Mutations in an antibody Fv against a PTS EIIB type-3 domain protein

The target is a PTS EIIB type-3 domain-containing protein from the Terrabacteria group.

Target sequence: MNILLVCAAGLSTSLLVNKMKASLTEEQKGWRIEAHPIAETADFINDFDVILLGPQVGHKLNAVKKDFESYNKPIAVINPVDYGMGRGKEVVEFAAKLYREQ

Starting antibody Fv, VH and VL: VH: EVQLLESGPELVRLGASVKVSCKASGYTFTDYGIYWVKQSHGKSLEWIGYILAVGNYTSYNQKFKGKATLTVDKSSSTAFMHLNSLTSEDSAVYYCARKIAGDNMEKIEAYWGQGTSVTVSS VL: DIVMTQAAPSVPVTPGESVSISCRSSKSLLDSYGYTKLYWFLQRPGQSPQLLIYRASNRQSGVPDRFSGSGSGTAFTLRISKVEAEDVGVYYCMQSLMIPKTFGGGTKLDVK

Backbone model:
């Protein structure tokens, strides 16, 4: 399962991505987790299963869902507390639930 | 034991609204989504959408956008479906379910509520 | 939307005989991981649906081995060997590859 995080330009999500990767279990080994600017979503979405918006671009959720609905992939906003505190395990669990329930 | 208990039968007038409840027990409510399915009398099943209590994430069948609104109350482990502007075509049995189908990765457990009959009268 | 078609609305059967129920999809149900997102449900009279088969060929826990699923791509079959009286009901196929999830029209198994 591959997770795409999309964020505002100039914001660092590398710490959260690193914490997410560090939280992966042995069964989740090989999951791809990448962060890219929201403007580049179309360039990456085909390679990923779940799309997570950083809270700073959360207001764009409906537009992103509309633009990419034909891809039939879950698109959701990361909980602001989990994002701000770098709760990598919780963000991975959220993505896994989205993917499982799709 | 996982259990989904739906609210009782509803008889409602044309143009009114109804709210169907689905109380979950026997598991951690935020771990799974709740799916909603419509079955008109003698007809097949139609998927309405689902709600994942963590993150309050919803996904709808486009056919039911504007007709159905899904919500949850985490404190009571209860999911709700609100249907507005009722017509005779909304008369059906409505099911809630925890996983209609299996997940993408692992073994499958599916649980269904008993169904809620909604009858729309003039 | 992916259209799911069950051509037979009903099938009569005598207990002890075998029966096959067919389902077709308007598109391949194969996902990018090689899984076929086809599911079979039974709805017995007066009951909620129950899952029988997931991902085309896997029996749900507690489902007797007289039930088996097969097929790939766009054509699928549920086989019930040695049909029992309790197998009466309506059988639905469903795809879970794309939203909206869609069901076939159902096939009623009329056990004599």

Every structure and binding outcome described here was computed by a structure prediction model; none was measured.

Problem 1. I would like to ask, if you don't mind, whether mutating VH valine 54 to asparagine and VL lysine 101 to asparagine is bad news for the binding of the antibody. In the parent sequence, here the starting design, VH Val54 (CDR-H2) packs on target Phe94, and the side chain of VL Lys101 (CDR-L3) hydrogen-bonds to the backbone of target Gln102. Residues are numbered sequentially along each chain.

Solution. Yes, it's bad news: binding is predicted to be far weaker, and the parent sequence is kept. The model cannot place this mutant with confidence, so no new contacts can be read. Perhaps polar asparagine suits greasy Phe94 less well than valine does, but the two mutations are not separated.

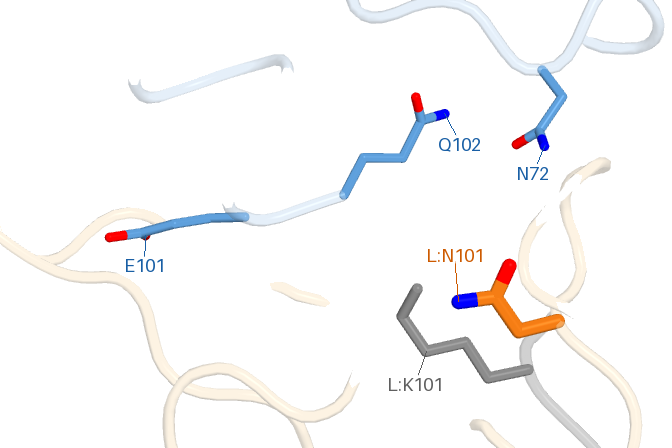
VL lysine 101 to asparagine, with the old side chain in gray, the new one in orange and target residues Asn72, Glu101 and Gln102 in blue. Each close-up shows one of several predicted models, with close polar atoms joined by dashes; a bond that most other predictions lack is treated as absent in the text.

Problem 2. Summarise the binding consequence for the target of the mutant with VH leucine 52 to methionine and VH lysine 99 to glutamine. Leu52 (CDR-H2) packs on target Lys97 and Leu98. Lys99 (CDR-H3) packs on target Arg100, although the two carry like charges.

Solution. Sharply reduced binding, by prediction; the parent sequence stays. Again no reliable placement emerges. Removing a like charge beside Arg100 might have been expected to help, so the old contacts do not explain this result.

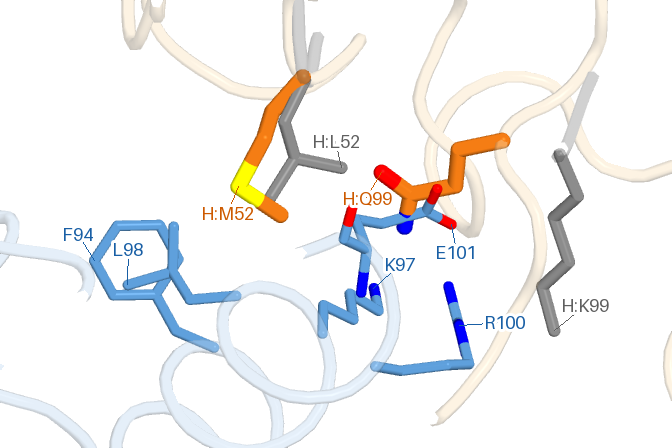
VH leucine 52 to methionine and lysine 99 to glutamine, laid onto the parent's pose near target Lys97, Leu98 and Arg100.

Problem 3. Does the triple VH mutation of tyrosine 35 to arginine, tyrosine 57 to tryptophan and aspartate 103 to glutamate strengthen the binding of the antibody to the target? Tyr35 (CDR-H1) packs on target Glu101 and hydrogen-bonds to both its side chain and its backbone. Tyr57 (CDR-H2) packs on Ala76 and Leu98, and Asp103 (CDR-H3) on Arg100.

Solution. No, predicted binding gets much weaker, and the parent sequence is unchanged. The modelled complex is too uncertain to show what the new side chains touch. Tryptophan may be too bulky for the place tyrosine 57 fills, but any of the three could be responsible.

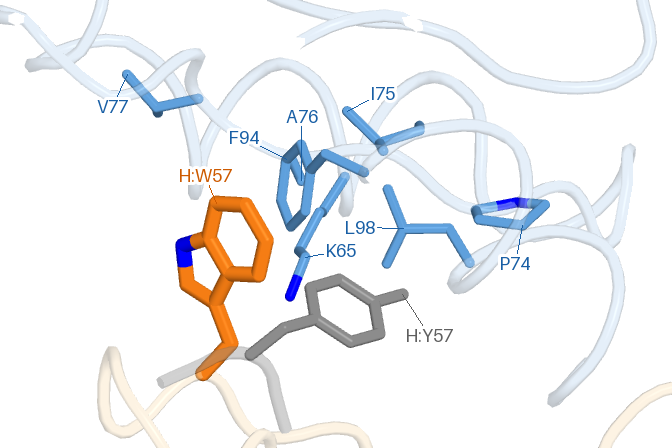
VH tyrosine 57 to tryptophan, laid onto the parent's pose near target Pro74, Ala76 and Leu98.

Problem 4. I would like to ask whether VH aspartate 103 to glutamate with VH asparagine 104 to aspartate is bad news for binding. Both residues sit in CDR-H3. Asp103 packs on target Arg100; Asn104 packs on Tyr99, and its side chain hydrogen-bonds to the backbone there.

Solution. Yes, bad news: a large predicted loss, so the parent sequence remains. No trustworthy contacts appear for either new residue. Glutamate keeps the negative charge facing Arg100, so charge alone does not account for the loss.

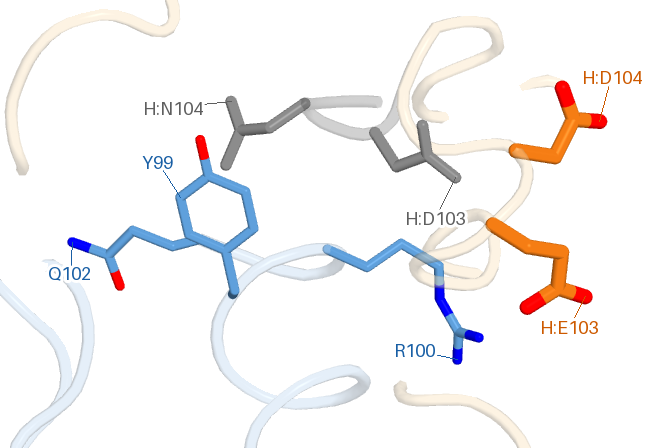
VH asparagine 104 to aspartate and aspartate 103 to glutamate, laid onto the parent's pose near target Tyr99, Arg100 and Gln102.

Problem 5. Summarise the binding consequence of VH glycine 33 to lysine with VL serine 96 to aspartate. Gly33 (CDR-H1) makes a backbone hydrogen bond to target Glu101. Ser96 (CDR-L3) has only marginal contact with Gln102.

Solution. Much reduced binding is predicted, and the parent sequence stands. The model does not settle on a pose. Lysine's charge could in principle suit Glu101, so the likelier trouble is its size where glycine has no side chain at all, though the aspartate may contribute.

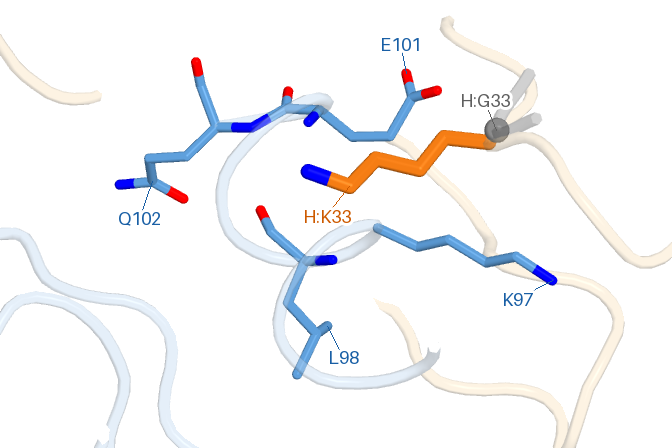
VH glycine 33 to lysine, laid onto the parent's pose near target Lys97, Leu98, Glu101 and Gln102.

Problem 6. Does VH aspartate 103 to glutamate, now paired with VL serine 96 to asparagine, strengthen binding? As before, Asp103 packs on target Arg100 and Ser96 only grazes Gln102.

Solution. No, binding is predicted to be far weaker, and neither mutation is carried forward. The pose is again unreliable. Both changes look mild on paper, and the contacts do not say which one matters.

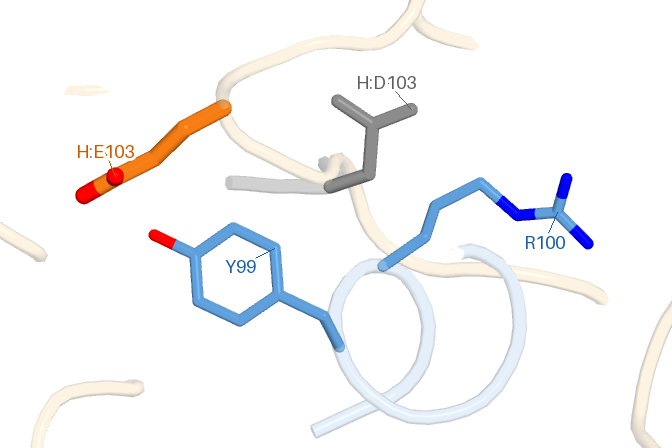
VH aspartate 103 to glutamate, laid onto the parent's pose near target Tyr99 and Arg100.

Problem 7. I would like to ask whether VH aspartate 31 to serine, VL lysine 37 to tyrosine and VL lysine 101 to arginine are together bad news for binding. Asp31 (CDR-H1) forms a salt bridge with target Lys97 and a backbone hydrogen bond to Arg100. Lys37 (CDR-L1) has no steady contact with the target, while the Lys101 side chain (CDR-L3) bonds to the backbone of Gln102.

Solution. Yes, bad news, with a steep predicted drop; the parent sequence is retained. No dependable new contacts are modelled. The plainest candidate is serine 31, which has no charge with which to hold Lys97, but the mutations were made together.

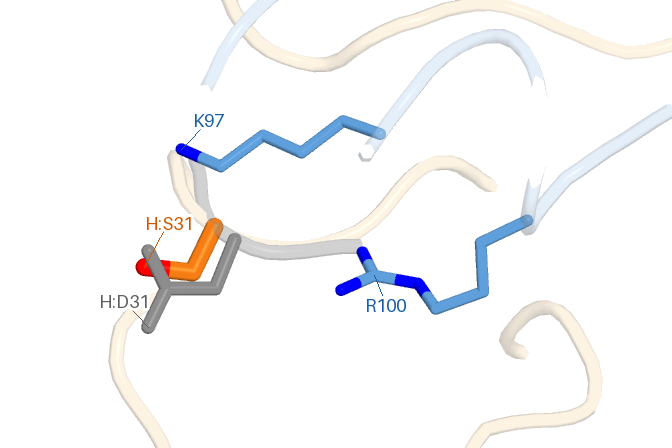
VH aspartate 31 to serine, laid onto the parent's pose near target Lys97 and Arg100.

Problem 8. Summarise the binding consequence of VH tyrosine 35 to lysine with VH threonine 58 to aspartate. Tyr35 packs on target Glu101 and bonds to its side chain and backbone. Thr58 (CDR-H2) makes a backbone hydrogen bond to Lys65.

Solution. Strongly reduced binding, as modelled, so the parent sequence stays. The new residues have no settled positions. Each new charge faces an opposite one on the target, so simple charge pairing does not explain the loss.

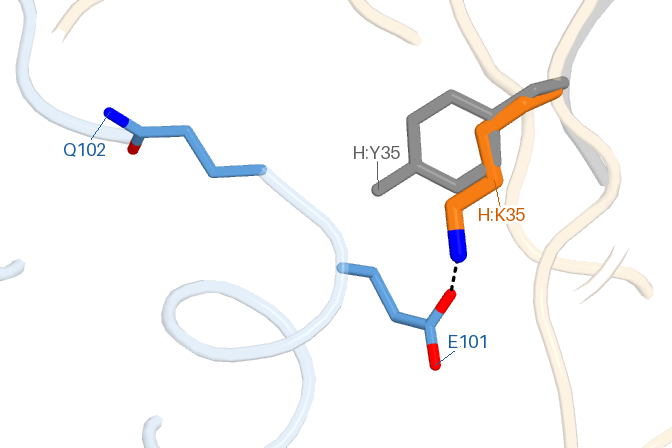
VH tyrosine 35 to lysine near target Glu101 and Gln102.

Problem 9. Does VH tyrosine 57 to isoleucine with VH methionine 105 to asparagine strengthen binding? Tyr57 packs on target Ala76 and Leu98, and Met105 (CDR-H3) packs on Tyr99.

Solution. No, predicted binding becomes far weaker, and the parent sequence is still the starting design. The mutant's pose is not credible enough to read. Losing an aromatic ring at 57 or a greasy side chain at 105 could each cost packing.

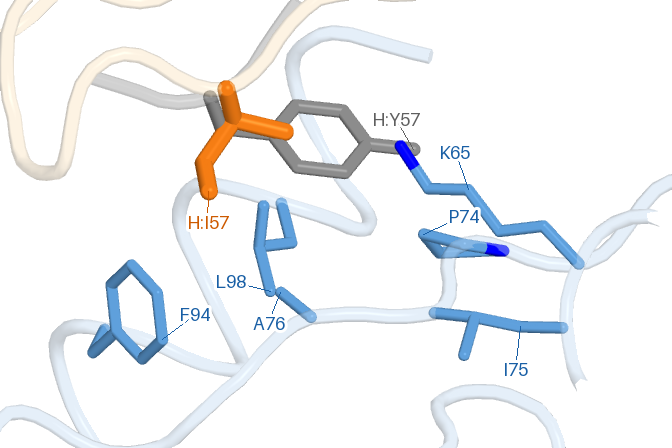
VH tyrosine 57 to isoleucine near target Pro74, Ala76 and Leu98.

Problem 10. I would like to ask whether VH tyrosine 32 to histidine with VH glycine 33 to alanine is bad news for binding. Both lie in CDR-H1. Tyr32 packs on target Arg100, and Gly33 makes a backbone hydrogen bond to Glu101.

Solution. No, it's good news: binding is predicted to improve, and this mutant becomes the parent sequence. His32 now hydrogen-bonds to Glu101. Ala33 keeps its backbone bond and also packs on Glu101, while Tyr35 no longer packs there. VH Tyr50 gains packing on Gln102, and Tyr57 on Pro74. Alanine probably adds a little contact without lysine's bulk, though the two mutations share the credit.

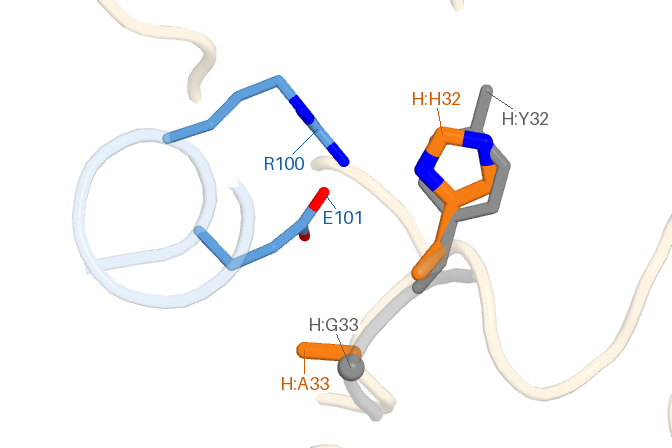
VH tyrosine 32 to histidine and glycine 33 to alanine near target Arg100 and Glu101.

Problem 11. Summarise the binding consequence of VH tyrosine 50 to tryptophan, VH leucine 52 to phenylalanine and VL isoleucine 99 to leucine. Tyr50 (CDR-H2) packs on and hydrogen-bonds to target Gln102. Leu52 packs on Lys97 and Leu98. Ile99 (CDR-L3) packs on Asn72 and Gln102, with a backbone bond to Asn72.

Solution. Greatly reduced binding is predicted, and the parent sequence is kept. Nothing reliable can be said of the new contacts. Two larger aromatic side chains may crowd CDR-H2, but the isoleucine change is not excluded.

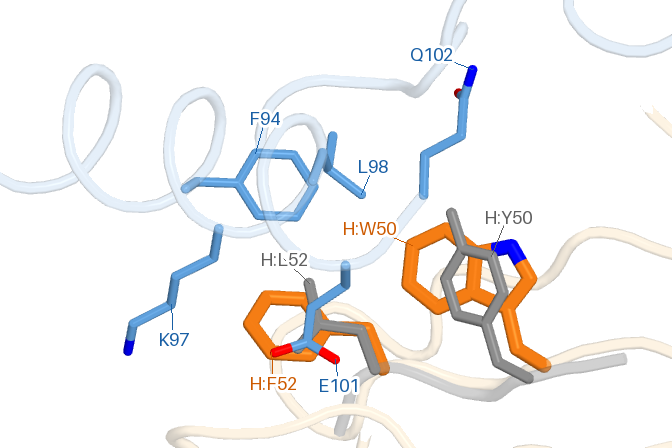
VH leucine 52 to phenylalanine and tyrosine 50 to tryptophan near target Lys97, Leu98 and Gln102.

Problem 12. Does VH leucine 52 to tyrosine with VH aspartate 103 to glutamate strengthen binding? Leu52 still packs on target Lys97 and Leu98, and Asp103 on Arg100.

Solution. No, binding is predicted to be much weaker, and the parent sequence stands. The complex is not placed with confidence. Tyrosine is bulkier and more polar than leucine, which may suit Leu98 poorly, but glutamate 103 could share the blame.

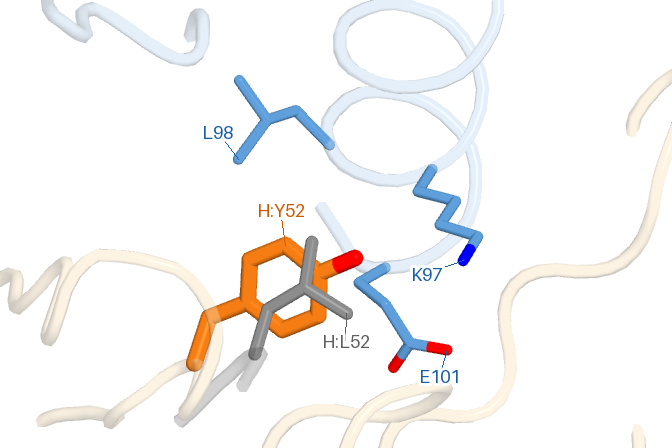
VH leucine 52 to tyrosine near target Lys97, Leu98 and Glu101.

Problem 13. I would like to ask whether VH tyrosine 57 to histidine with VL tyrosine 33 to lysine is bad news for binding. Tyr57 packs on target Pro74, Ala76 and Leu98. VL Tyr33 (CDR-L1) packs on and hydrogen-bonds to Asp49.

Solution. No, it's good news: predicted binding improves, and both mutations join the parent sequence. His57 packs on Leu98 alone, and VL Lys33 hydrogen-bonds to Tyr99. Tyr35 loses its bond to the Glu101 side chain, and VL Ile99 its packing on Asn72. The listed contacts shrink, so they do not explain the gain; a positive lysine near acidic Asp49 may help.

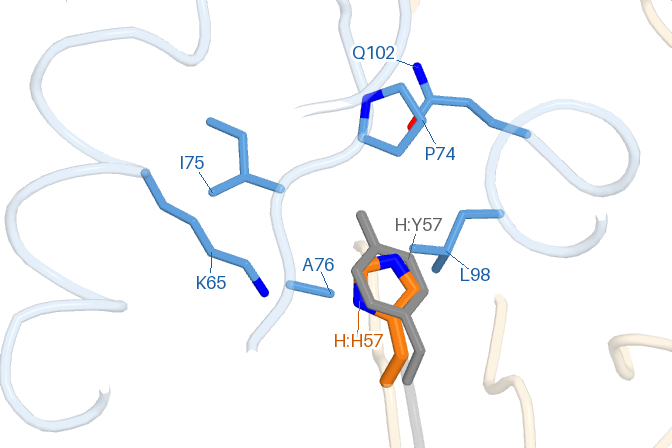
VH tyrosine 57 to histidine near target Pro74, Ala76 and Leu98.

Problem 14. Summarise the binding consequence of VH tyrosine 35 to histidine, VH asparagine 104 to tyrosine and VL leucine 97 to valine. The Tyr35 side chain bonds to the backbone of target Glu101. Asn104 packs on Tyr99 and bonds to its backbone. VL Leu97 (CDR-L3) makes a backbone hydrogen bond to Asn72.

Solution. Enhanced binding is predicted, and this mutant becomes the parent sequence. His35 keeps the bond to the Glu101 backbone. Tyr104 packs on Tyr99 without the old hydrogen bond, and Val97 has only slight contact with Asn72. Elsewhere, Lys99 now bonds to the backbone of Arg100, while Asp31 loses its backbone bond to Arg100 and Tyr50 its bond to Gln102. Pairing of aromatic rings at Tyr99 may contribute, but no single mutation can be credited.

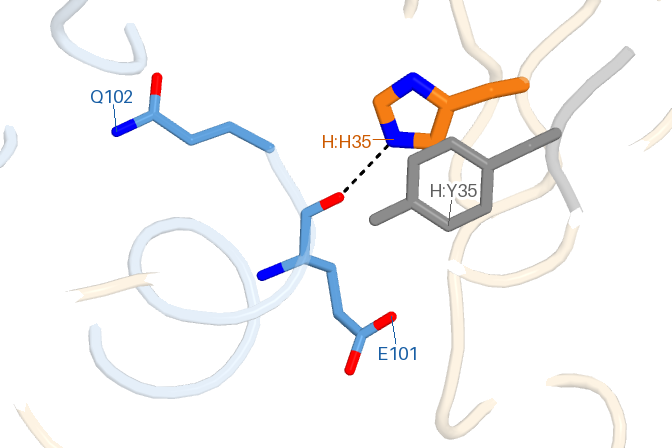
VH tyrosine 35 to histidine near target Glu101 and Gln102.

Problem 15. Does VH histidine 35 to tyrosine, with VH glycine 55 to glutamine, strengthen binding? His35 bonds to the backbone of target Glu101; Gly55 (CDR-H2) has no steady contact.

Solution. No, binding is predicted to get weaker, and the parent sequence is unchanged. Tyr35 makes the same backbone bond, and Gln55 packs on Asn79 and Phe94, but Leu52 loses its packing on Leu98. New contact at 55 may come at the expense of greasy packing nearby.

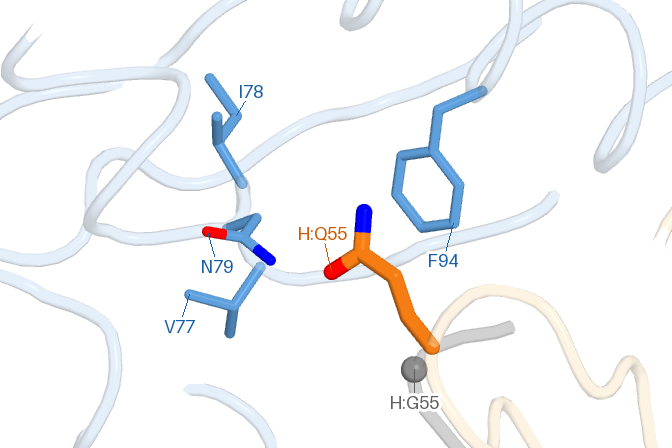
VH glycine 55 to glutamine near target Asn79 and Phe94.

Problem 16. I would like to ask whether VH threonine 30 to aspartate, VH histidine 35 to serine and VL serine 96 to phenylalanine are bad news for binding. Thr30 (CDR-H1) makes a backbone hydrogen bond to target Lys97, the His35 side chain bonds to the backbone of Glu101, and VL Ser96 makes a backbone bond to Asn72.

Solution. Yes, bad news: a large predicted loss, and the parent sequence stays. Asp30 keeps its backbone bond, but Ser35 has no steady contact, and Phe96 packs on Gln102 instead of bonding to Asn72. Ala33 stops packing on Glu101, and Lys99 loses its salt bridge there. Serine is probably too short to replace histidine, though the other changes may matter too.

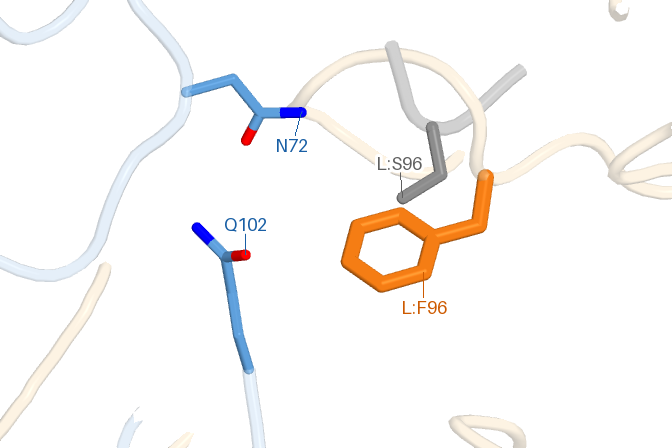
VL serine 96 to phenylalanine near target Asn72 and Gln102.

The best design overall is the mutant from Problem 14. It carries VH His32, Ala33, His35, His57 and Tyr104, and VL Lys33 and Val97. It is predicted to bind far better than the starting design, with moderate confidence in its modelled interface.

Final antibody Fv, VH and VL: VH: EVQLLESGPELVRLGASVKVSCKASGYTFTDHAIHWVKQSHGKSLEWIGYILAVGNHTSYNQKFKGKATLTVDKSSSTAFMHLNSLTSEDSAVYYCARKIAGDYMEKIEAYWGQGTSVTVSS VL: DIVMTQAAPSVPVTPGESVSISCRSSKSLLDSKGYTKLYWFLQRPGQSPQLLIYRASNRQSGVPDRFSGSGSGTAFTLRISKVEAEDVGVYYCMQSVMIPKTFGGGTKLDVK

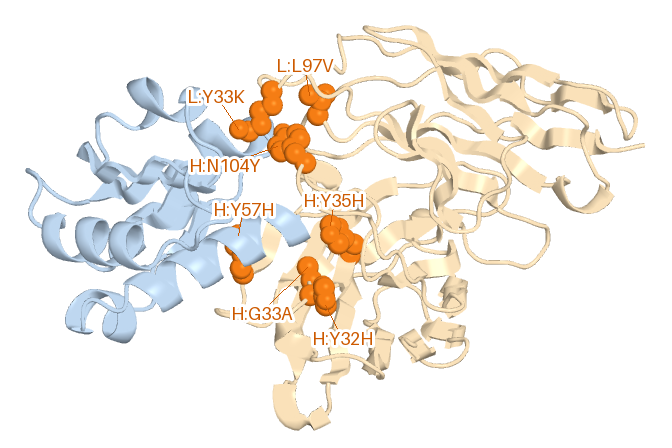
The whole final complex, with the target in pale blue, the antibody in pale orange and the side chains that differ from the start as orange spheres.

What does this target want from a binder? The predictions favor a VH-led interface around target Lys97 to Glu101, with VL supporting it at Asp49 and Asn72. Most mutations were tested in company, so these lessons are tentative.

In CDR-H1, Asp31 offers a negative charge to Lys97. Position 33 favors something small: alanine appears in an improved mutant, lysine in a failed one. Position 35 favors a neutral ring that reaches the Glu101 backbone. Histidine looks best and tyrosine is workable, while arginine, lysine and serine all appear in mutants with large predicted losses.

In CDR-H2, leucine is the choice at 52, since methionine, phenylalanine and tyrosine all accompany large losses. Val54 gives Phe94 a greasy partner. At 57, histidine is favored over tyrosine, and tryptophan and isoleucine are best avoided.

In CDR-H3, keep Asp103 beside Arg100, because glutamate fails in every combination tried. Tyrosine at 104 suits Tyr99, whereas aspartate appears only in a failed mutant. Lys99 is worth keeping, as it reaches Glu101 in the final model.

In VL, Lys33 forms a salt bridge with Asp49 in the final model. Small Ser96 is favored over aspartate, asparagine or phenylalanine, and Lys101 over asparagine or arginine.